Interviewer: The target is a carboxymuconolactone decarboxylase family protein from Actinomycetes, with this sequence: MNDNHVDDISGALERLSESPEMLDGFLKSNALFEGSTLDPLAREVVVMVVAVRNGCRFCIGLHTGRLRELGAETGLIAALRAGNPVGDPRLEALRQFTLRVLATTGDVPDAERAEFSAAGYSDRNALEVVLGIGTYTMATLANRLVKN

The starting binder is a 93-residue minibinder: DDDEDDEDEEEKERKFIKQMFKQLERAFRRFMRRIEKKGDDGSPEQRKLIIKFLKRQIRMFMGYVPEDDDELKDELDRLKRLDKKLDKLEKRQ

A model of the two together, with the target as the first chain:
């Protein structure tokens, strides 16, 4: 389950071009997520959760590089890559919420939504998590459909 | 036994990094062929988004590649050249 092969990103870009709508939608949603109100480190927590869950080794490597660029602590990066809890309570609340949205297809129990809010995240942030999940799941699914 | 295990993992990671690099280079070449192709109906706005996306991917990958690994120096140098080439394309847009 967790041992996934490297996705071929070169084929994915070409295959996304088979649907101009799909390519355009992906590029726009990616740009919107990168410009969202979640801070850059928080955005990478969301992306790494999705990448690890989807088993996209290529994505994990790229976003490890992004986390290093942001100056993230080595312990944080190692925990995210391993799918393990992180030490920062605010980032852990975000990680848990992201996992829960994925697991329930958005039907997150009230108590867990309250934990997300108590950690300081807004309803806008919750929707930005959904945007990130959608963007990076879209890319993974499309890439796997068109693999060489 | 511990040092040998670390070296095996390090070599596996190095091979993976070289595979990732080949994929990024291939994506860049396909993009260049796309923007040079006559009859391509891609919008200028889409081209800008693709350039930005590729440049982001290259920068993120440069952060993943160990700077002090001699076995990966050629890959890192080529990534830097691709980044500069995308800078020139971005300025022309």
């Amino acid at each position: 389950m967790n041992d996934n092969h490297v996705d071929d990103i070169s084929g994915a870009l070409e295959r996304l071009s088979e649907s101009p709508e799909m390519l355009d939608g992906f590029l726009k949603s990616n740009a919107l997520f990168e410009g969202s109100t979640l801070d850059p480190l928080a955005r990478e927590v969301v992306v790494m959760v999705v990448a690890v869950r989807n088993g996209c080794r290529f994505c994990i490597g790229l976003h490890t590089g992004r986390l290093r660029e942001l100056g993230a602590e080595t312990g944080l990066i190692a925990a995210l890559r391993a799918g393990n809890p992180v030490g920062d309570p605010r980032l852990e609340a975000l990680r848990q919420f992201t996992l829960r949205v994925l697991a329930t297809t958005g039907d997150v129990p009230d108590a867990e939504r309250a934990e997300f809010s108590a950690a300081g995240y807004s309803d806008r942030n919750a929707l930005e998590v959904v945007l990130g999940i959608g963007t990076y799941t879209m890319a993974t699914l499309a890439n796997r459909l068109v693999k060489n | 036994d511990d040092d040998e295990d670390d070296e095996d993992e390090e070599e596996k990671e190095r091979k993976f990094i070289k595979q990732m690099f080949k994929q990024l280079e291939r994506a860049f070449r396909r993009f260049m062929r796309r923007i040079e192709k006559k009859g391509d109906d891609g919008s200028p706005e889409q081209r800008k988004l693709i350039i930005k996306f590729l440049k982001r991917q290259i920068r993120m990958f440069m952060g993943y590649v160990p700077e002090d690994d001699d076995e990966l120096k050629d890959e890192l140098d080529r990534l830097k050249r691709l980044d500069k080439k995308l800078d020139k394309l971005e300025k022309r847009q």

What does the site look like?

Designer: It is mostly helical. The binder's first helix lays M20 and L24 against target F58, while its second sets L49, I50 and F53 against target L27, and M60 and F61 against target L62. Charged target residues, including E14, R57 and R66, lie around these hydrophobic patches. All structures and binding effects here come from computation, with nothing measured.

Interviewer: Each variant is compared with the best design so far, the incumbent. What happens with F16M and R26E?

Designer: The pair underperforms in silico. In the binder's first helix, methionine rests against target R57 as phenylalanine does, while glutamate gives up the arginine's contact with target S10. Losing the ring or reversing the charge could each be responsible.

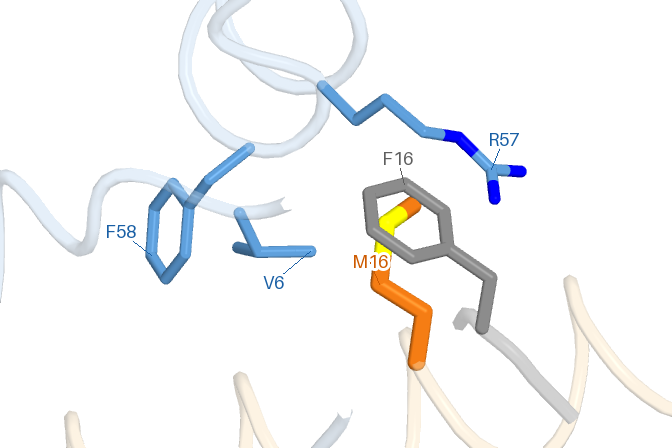
F16M near target V6, R57 and F58, with the old side chain gray, the new one orange and target residues blue. Only one of the repeated predictions is pictured each time, with dashes for its possible hydrogen bonds; a bond that most other predictions lack is treated as absent in the text.

Interviewer: And R26L alone?

Designer: Predicted binding is essentially unchanged. Leucine only grazes target S10, which suggests that the arginine's packing there contributes little. The starting design remains the incumbent.

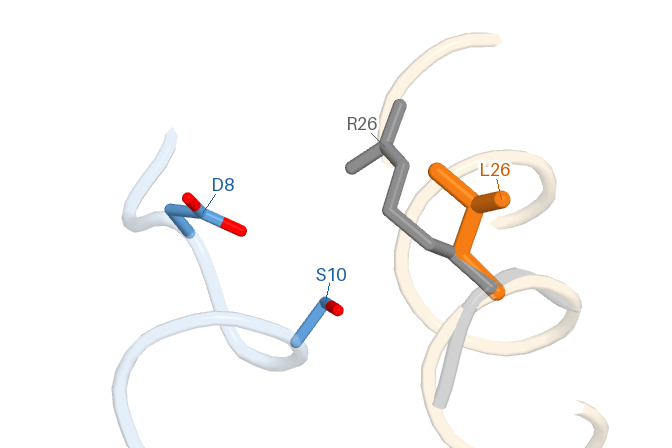
R26L with target D8 and S10.

Interviewer: What about F16Q with R56Q?

Designer: This variant is expected to be a weaker binder. Binder Q16 hydrogen-bonds to the backbone of target R57. In the second helix, Q56 bonds to target N30 and removes a positive charge near target R66. However, binder R34 loses its hydrogen bond to target S17. Both variants lacking F16 fall behind, so its ring may matter, but neither isolates it.

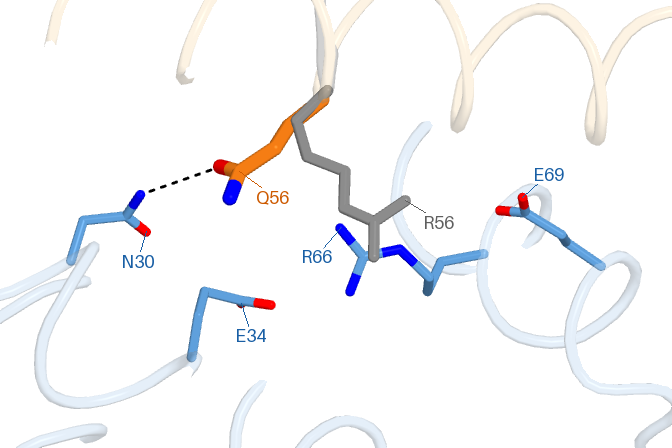
R56Q among target N30, E34, R66 and E69.

Interviewer: How do A27L and F61I fare?

Designer: They bring a predicted loss. Binder L27 reaches target L13 as well as S10, I61 still meets target L62, and binder L49 picks up target K28. Added contacts don't explain a decline, though branched isoleucine may cover L62 less well than a flat ring.

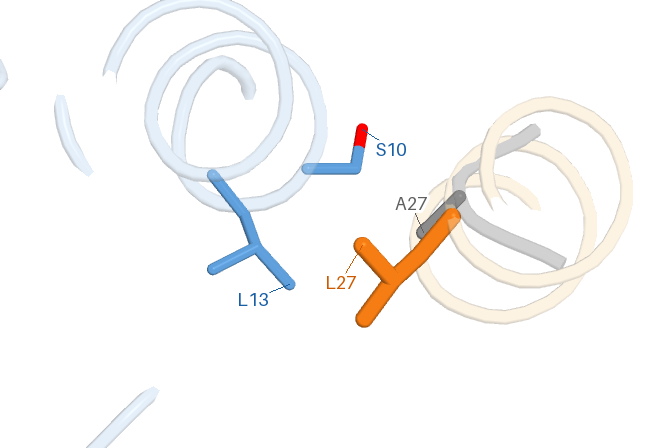
A27L beside target S10 and L13.

Interviewer: What does A27P do?

Designer: It comes out level in silico, although the binder shifts on the target. Proline, which tends to bend helices, touches target S10 and E14. Binder F31 gains target L13 and binder L49 gains K28, while binder Q23 leaves F58 and the bond to target S17 disappears. These changes may cancel, and the incumbent stays.

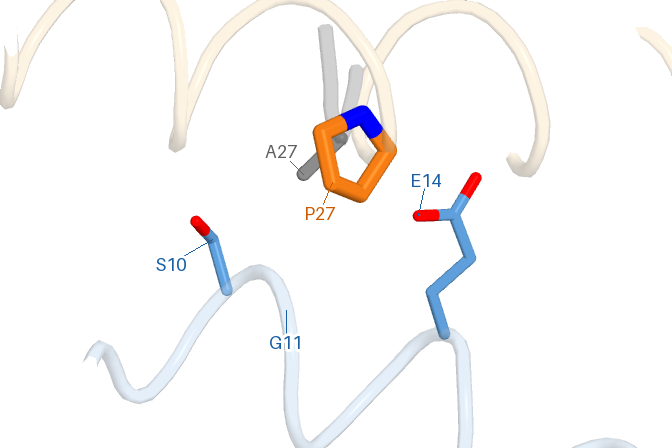
A27P with target S10, G11 and E14.

Interviewer: And R30W together with K48F?

Designer: That combination is predicted to boost binding and becomes the incumbent. Binder R30 offers a salt bridge to target E14 and a hydrogen bond to the S10 backbone; tryptophan instead spreads across target L13, E14 and S17. Binder R56 also settles against target E34, while R34 loses its bond to S17. Position 48 has no lasting target contact with either residue, so the broad ring at 30 is the likelier cause, though it is never tested alone.

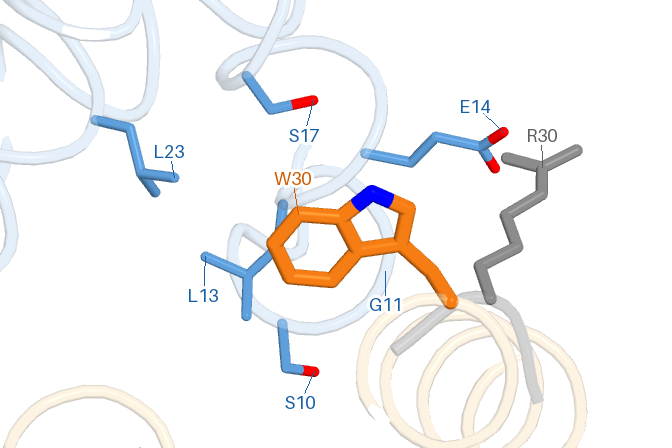
R30W among target S10, G11, L13, E14, S17 and L23.

Interviewer: With those carried forward, what about Q46T and Y64D?

Designer: The predicted loss is large. In the binder's second helix, threonine gives up the glutamine's packing on target L23 and only brushes D24 and L27. Tyrosine lies over target G61 and T64, whereas aspartate meets G61 and G65 and forms a salt bridge with R68. Glycine leaves a helix surface open for a ring to cover, and an exposed charge pair may be a poor substitute. Either mutation could contribute.

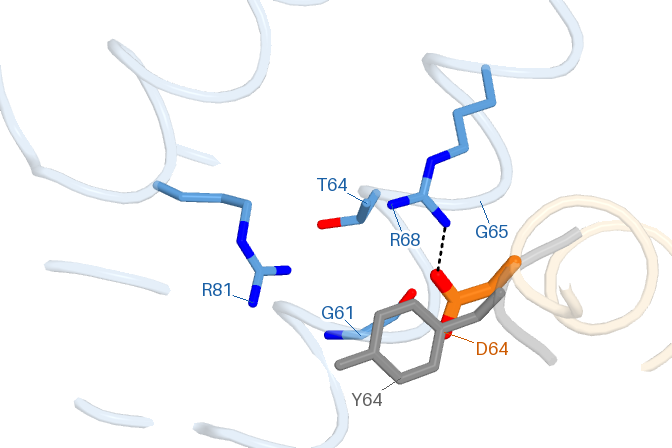
Y64D with target G61, T64, G65, R68 and R81.

Interviewer: What is the effect of Q23E?

Designer: It is neutral in silico. The incumbent's glutamine, in the first helix, only skims target V6, D8, S10 and F58. Glutamate sits more firmly against D8 and F58, but repulsion from the acidic D8 may offset that.

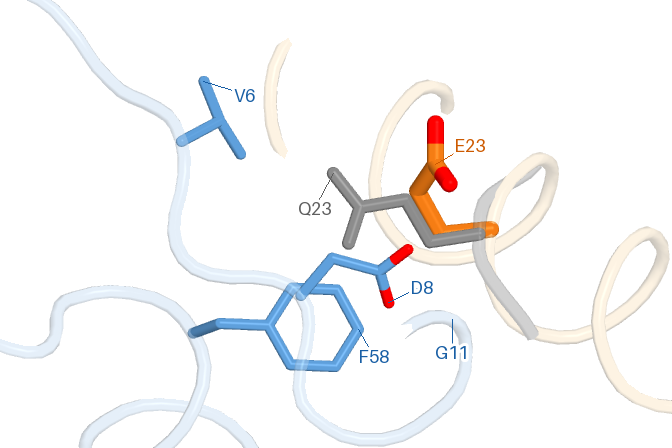
Q23E near target V6, D8, G11 and F58.

Interviewer: And R56S?

Designer: Again, predicted binding holds steady. Binder R56 forms a salt bridge with target E34 but sits near the like charge of target R66. Serine gives up both and hydrogen-bonds to R66, plausibly an even trade. Neither this mutation nor Q23E is kept.

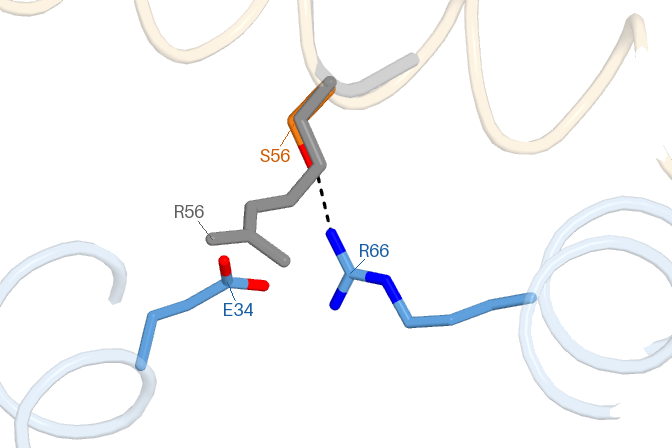
R56S with target E34 and R66.

Interviewer: How does R26L behave in the present incumbent?

Designer: It makes no appreciable difference in silico. Here binder R26 forms a salt bridge with target E14, and leucine has no stable target contact. That bridge appears dispensable, perhaps because water competes for exposed charges.

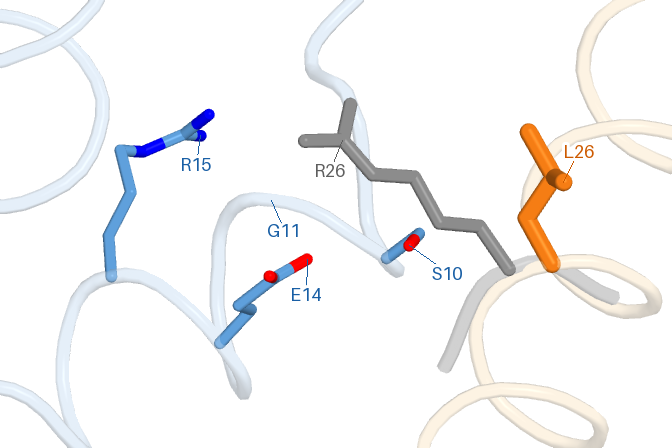
R26L near target S10, G11, E14 and R15.

Interviewer: What about R34K with R59Q?

Designer: The variant is expected to bind about as well as the incumbent. Both binder arginines are peripheral, R34 grazing target S17 and L23, and R59 grazing E69. Lysine loses touch, glutamine still brushes E69, and binder R56 stops packing against target E34. Apparently little depends on these contacts.

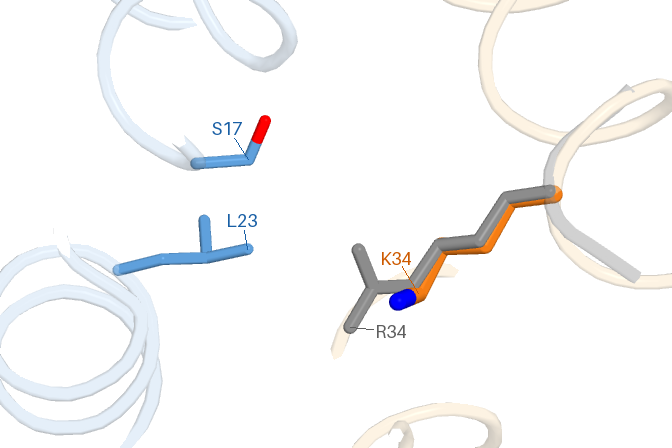
R34K with target S17 and L23.

Interviewer: And E45D with I50H?

Designer: Together they are predicted to diminish binding. In the second helix, the shorter D45 loses a faint contact with target K28. H50 still meets target L27, but binder L54 loses target L13. A polar histidine probably suits this hydrophobic patch less than isoleucine does, although the two mutations aren't separated.

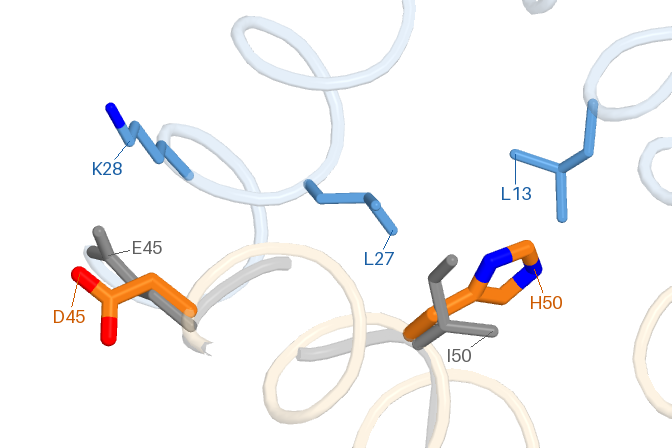
I50H and E45D with target L13, L27 and K28.

Interviewer: What happens with A27N?

Designer: It outperforms the incumbent in silico and replaces it. Where alanine rests on target S10, asparagine packs against target L13 and hydrogen-bonds to its backbone. Elsewhere, binder Q19 meets target V6, R33 forms a salt bridge with target E14, and Q46 bonds to target D24. This single mutation earns the credit. Leucine at this position also reaches L13, but its side chain cannot hydrogen-bond, so the amide may be what helps.

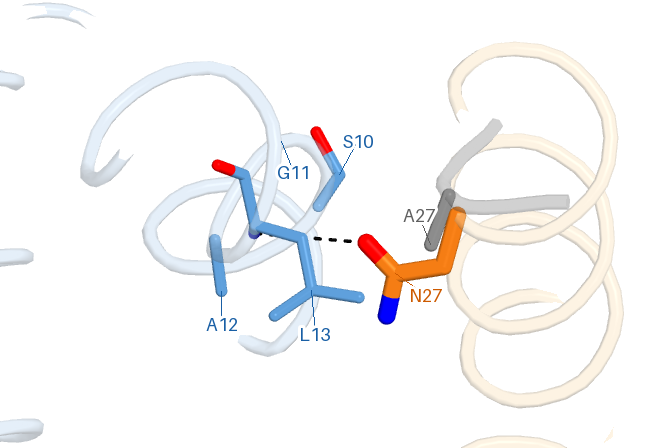
A27N beside target S10, G11, A12 and L13.

Interviewer: With N27 in place, what does K12Q do?

Designer: Predicted binding stays where it is. Neither side chain at this first-helix position engages the target, which probably explains why the charge can go.

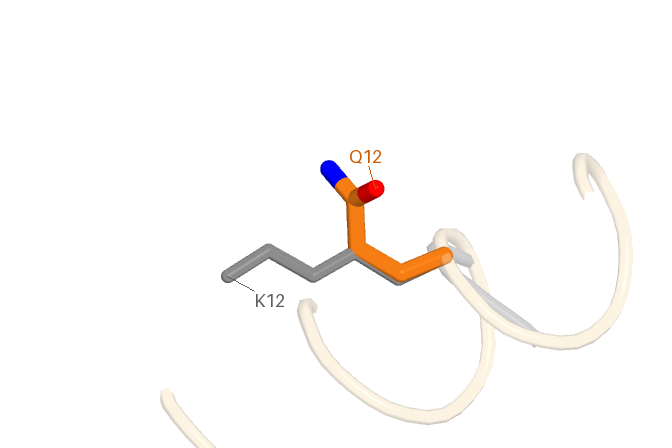
K12Q, with no target residue close enough to draw.

Interviewer: And R14K?

Designer: The result is a tie in silico. This binder position keeps its charge and makes no steady contact either way. Binder F61 loses its packing on target L62, with no evident predicted cost.

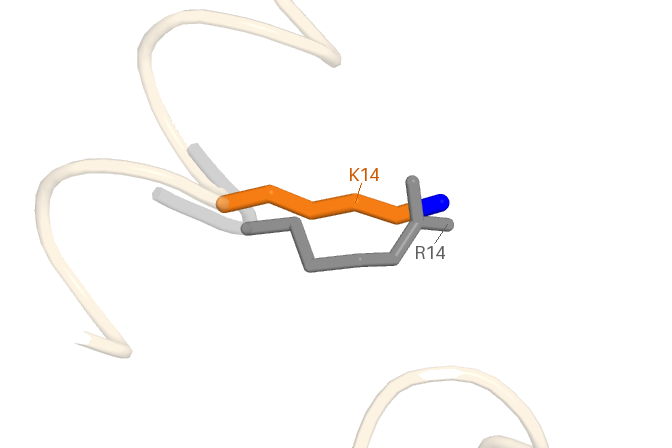
R14K, with no target residue near enough to show.

Interviewer: How does M60W compare?

Designer: It yields no clear predicted gain or loss. Tryptophan keeps the methionine's contacts with target L62, H63 and R66, adds E34 and hydrogen-bonds to E69. Binder R56, however, exchanges its salt bridge with target E34 for a bond to N30, and the first helix's contacts rearrange. The bigger side chain may displace as much as it adds, so M60 stays.

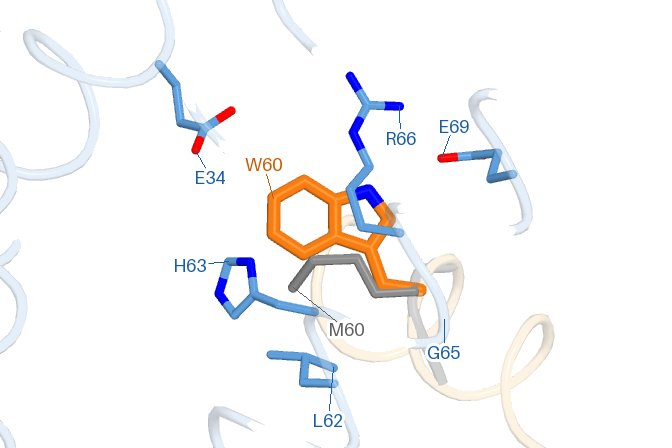
M60W among target E34, L62, H63, G65, R66 and E69.

Interviewer: Which design is best overall?

Designer: The one carrying A27N, R30W and K48F, which has a confidently modelled interface and is expected to be a stronger binder than the start. Its sequence is: DDDEDDEDEEEKERKFIKQMFKQLERNFRWFMRRIEKKGDDGSPEQRFLIIKFLKRQIRMFMGYVPEDDDELKDELDRLKRLDKKLDKLEKRQ

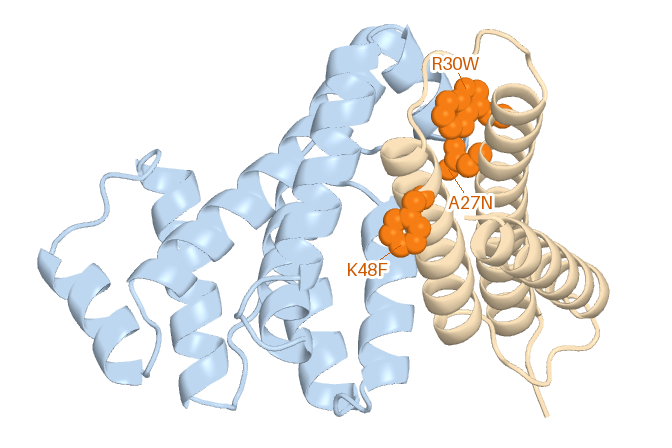
The final complex, with the target pale blue, the binder pale orange and side chains that differ from the start as orange spheres.

Interviewer: So what does this target want from a binder?

Designer: The predictions favor hydrophobic coverage with a well-placed hydrogen bond. On the binder's first helix, that means a short amide at 27 for the target L13 backbone, a broad aromatic at 30 over target L13 through S17, and probably F16 against target R57. On the second, they favor nonpolar I50 against target L27, Q46 reaching target D24, and Y64 over target G61 and T64. Binder M20 and L24 on target F58, and L49 and F53 on target L27, also carry the modelled interface but are never varied. Methionine or tryptophan serves at 60, against target L62.

The changes to avoid are removing the rings at 16, 61 and 64, shortening Q46 and making position 50 polar, though all that evidence comes from paired mutations. Binder positions 12, 14, 23, 34, 56 and 59 tolerate substitutions, and 26 accepts leucine. Salt bridges at the rim appear to count for little in predicted binding and are a doubtful trade for aromatic packing.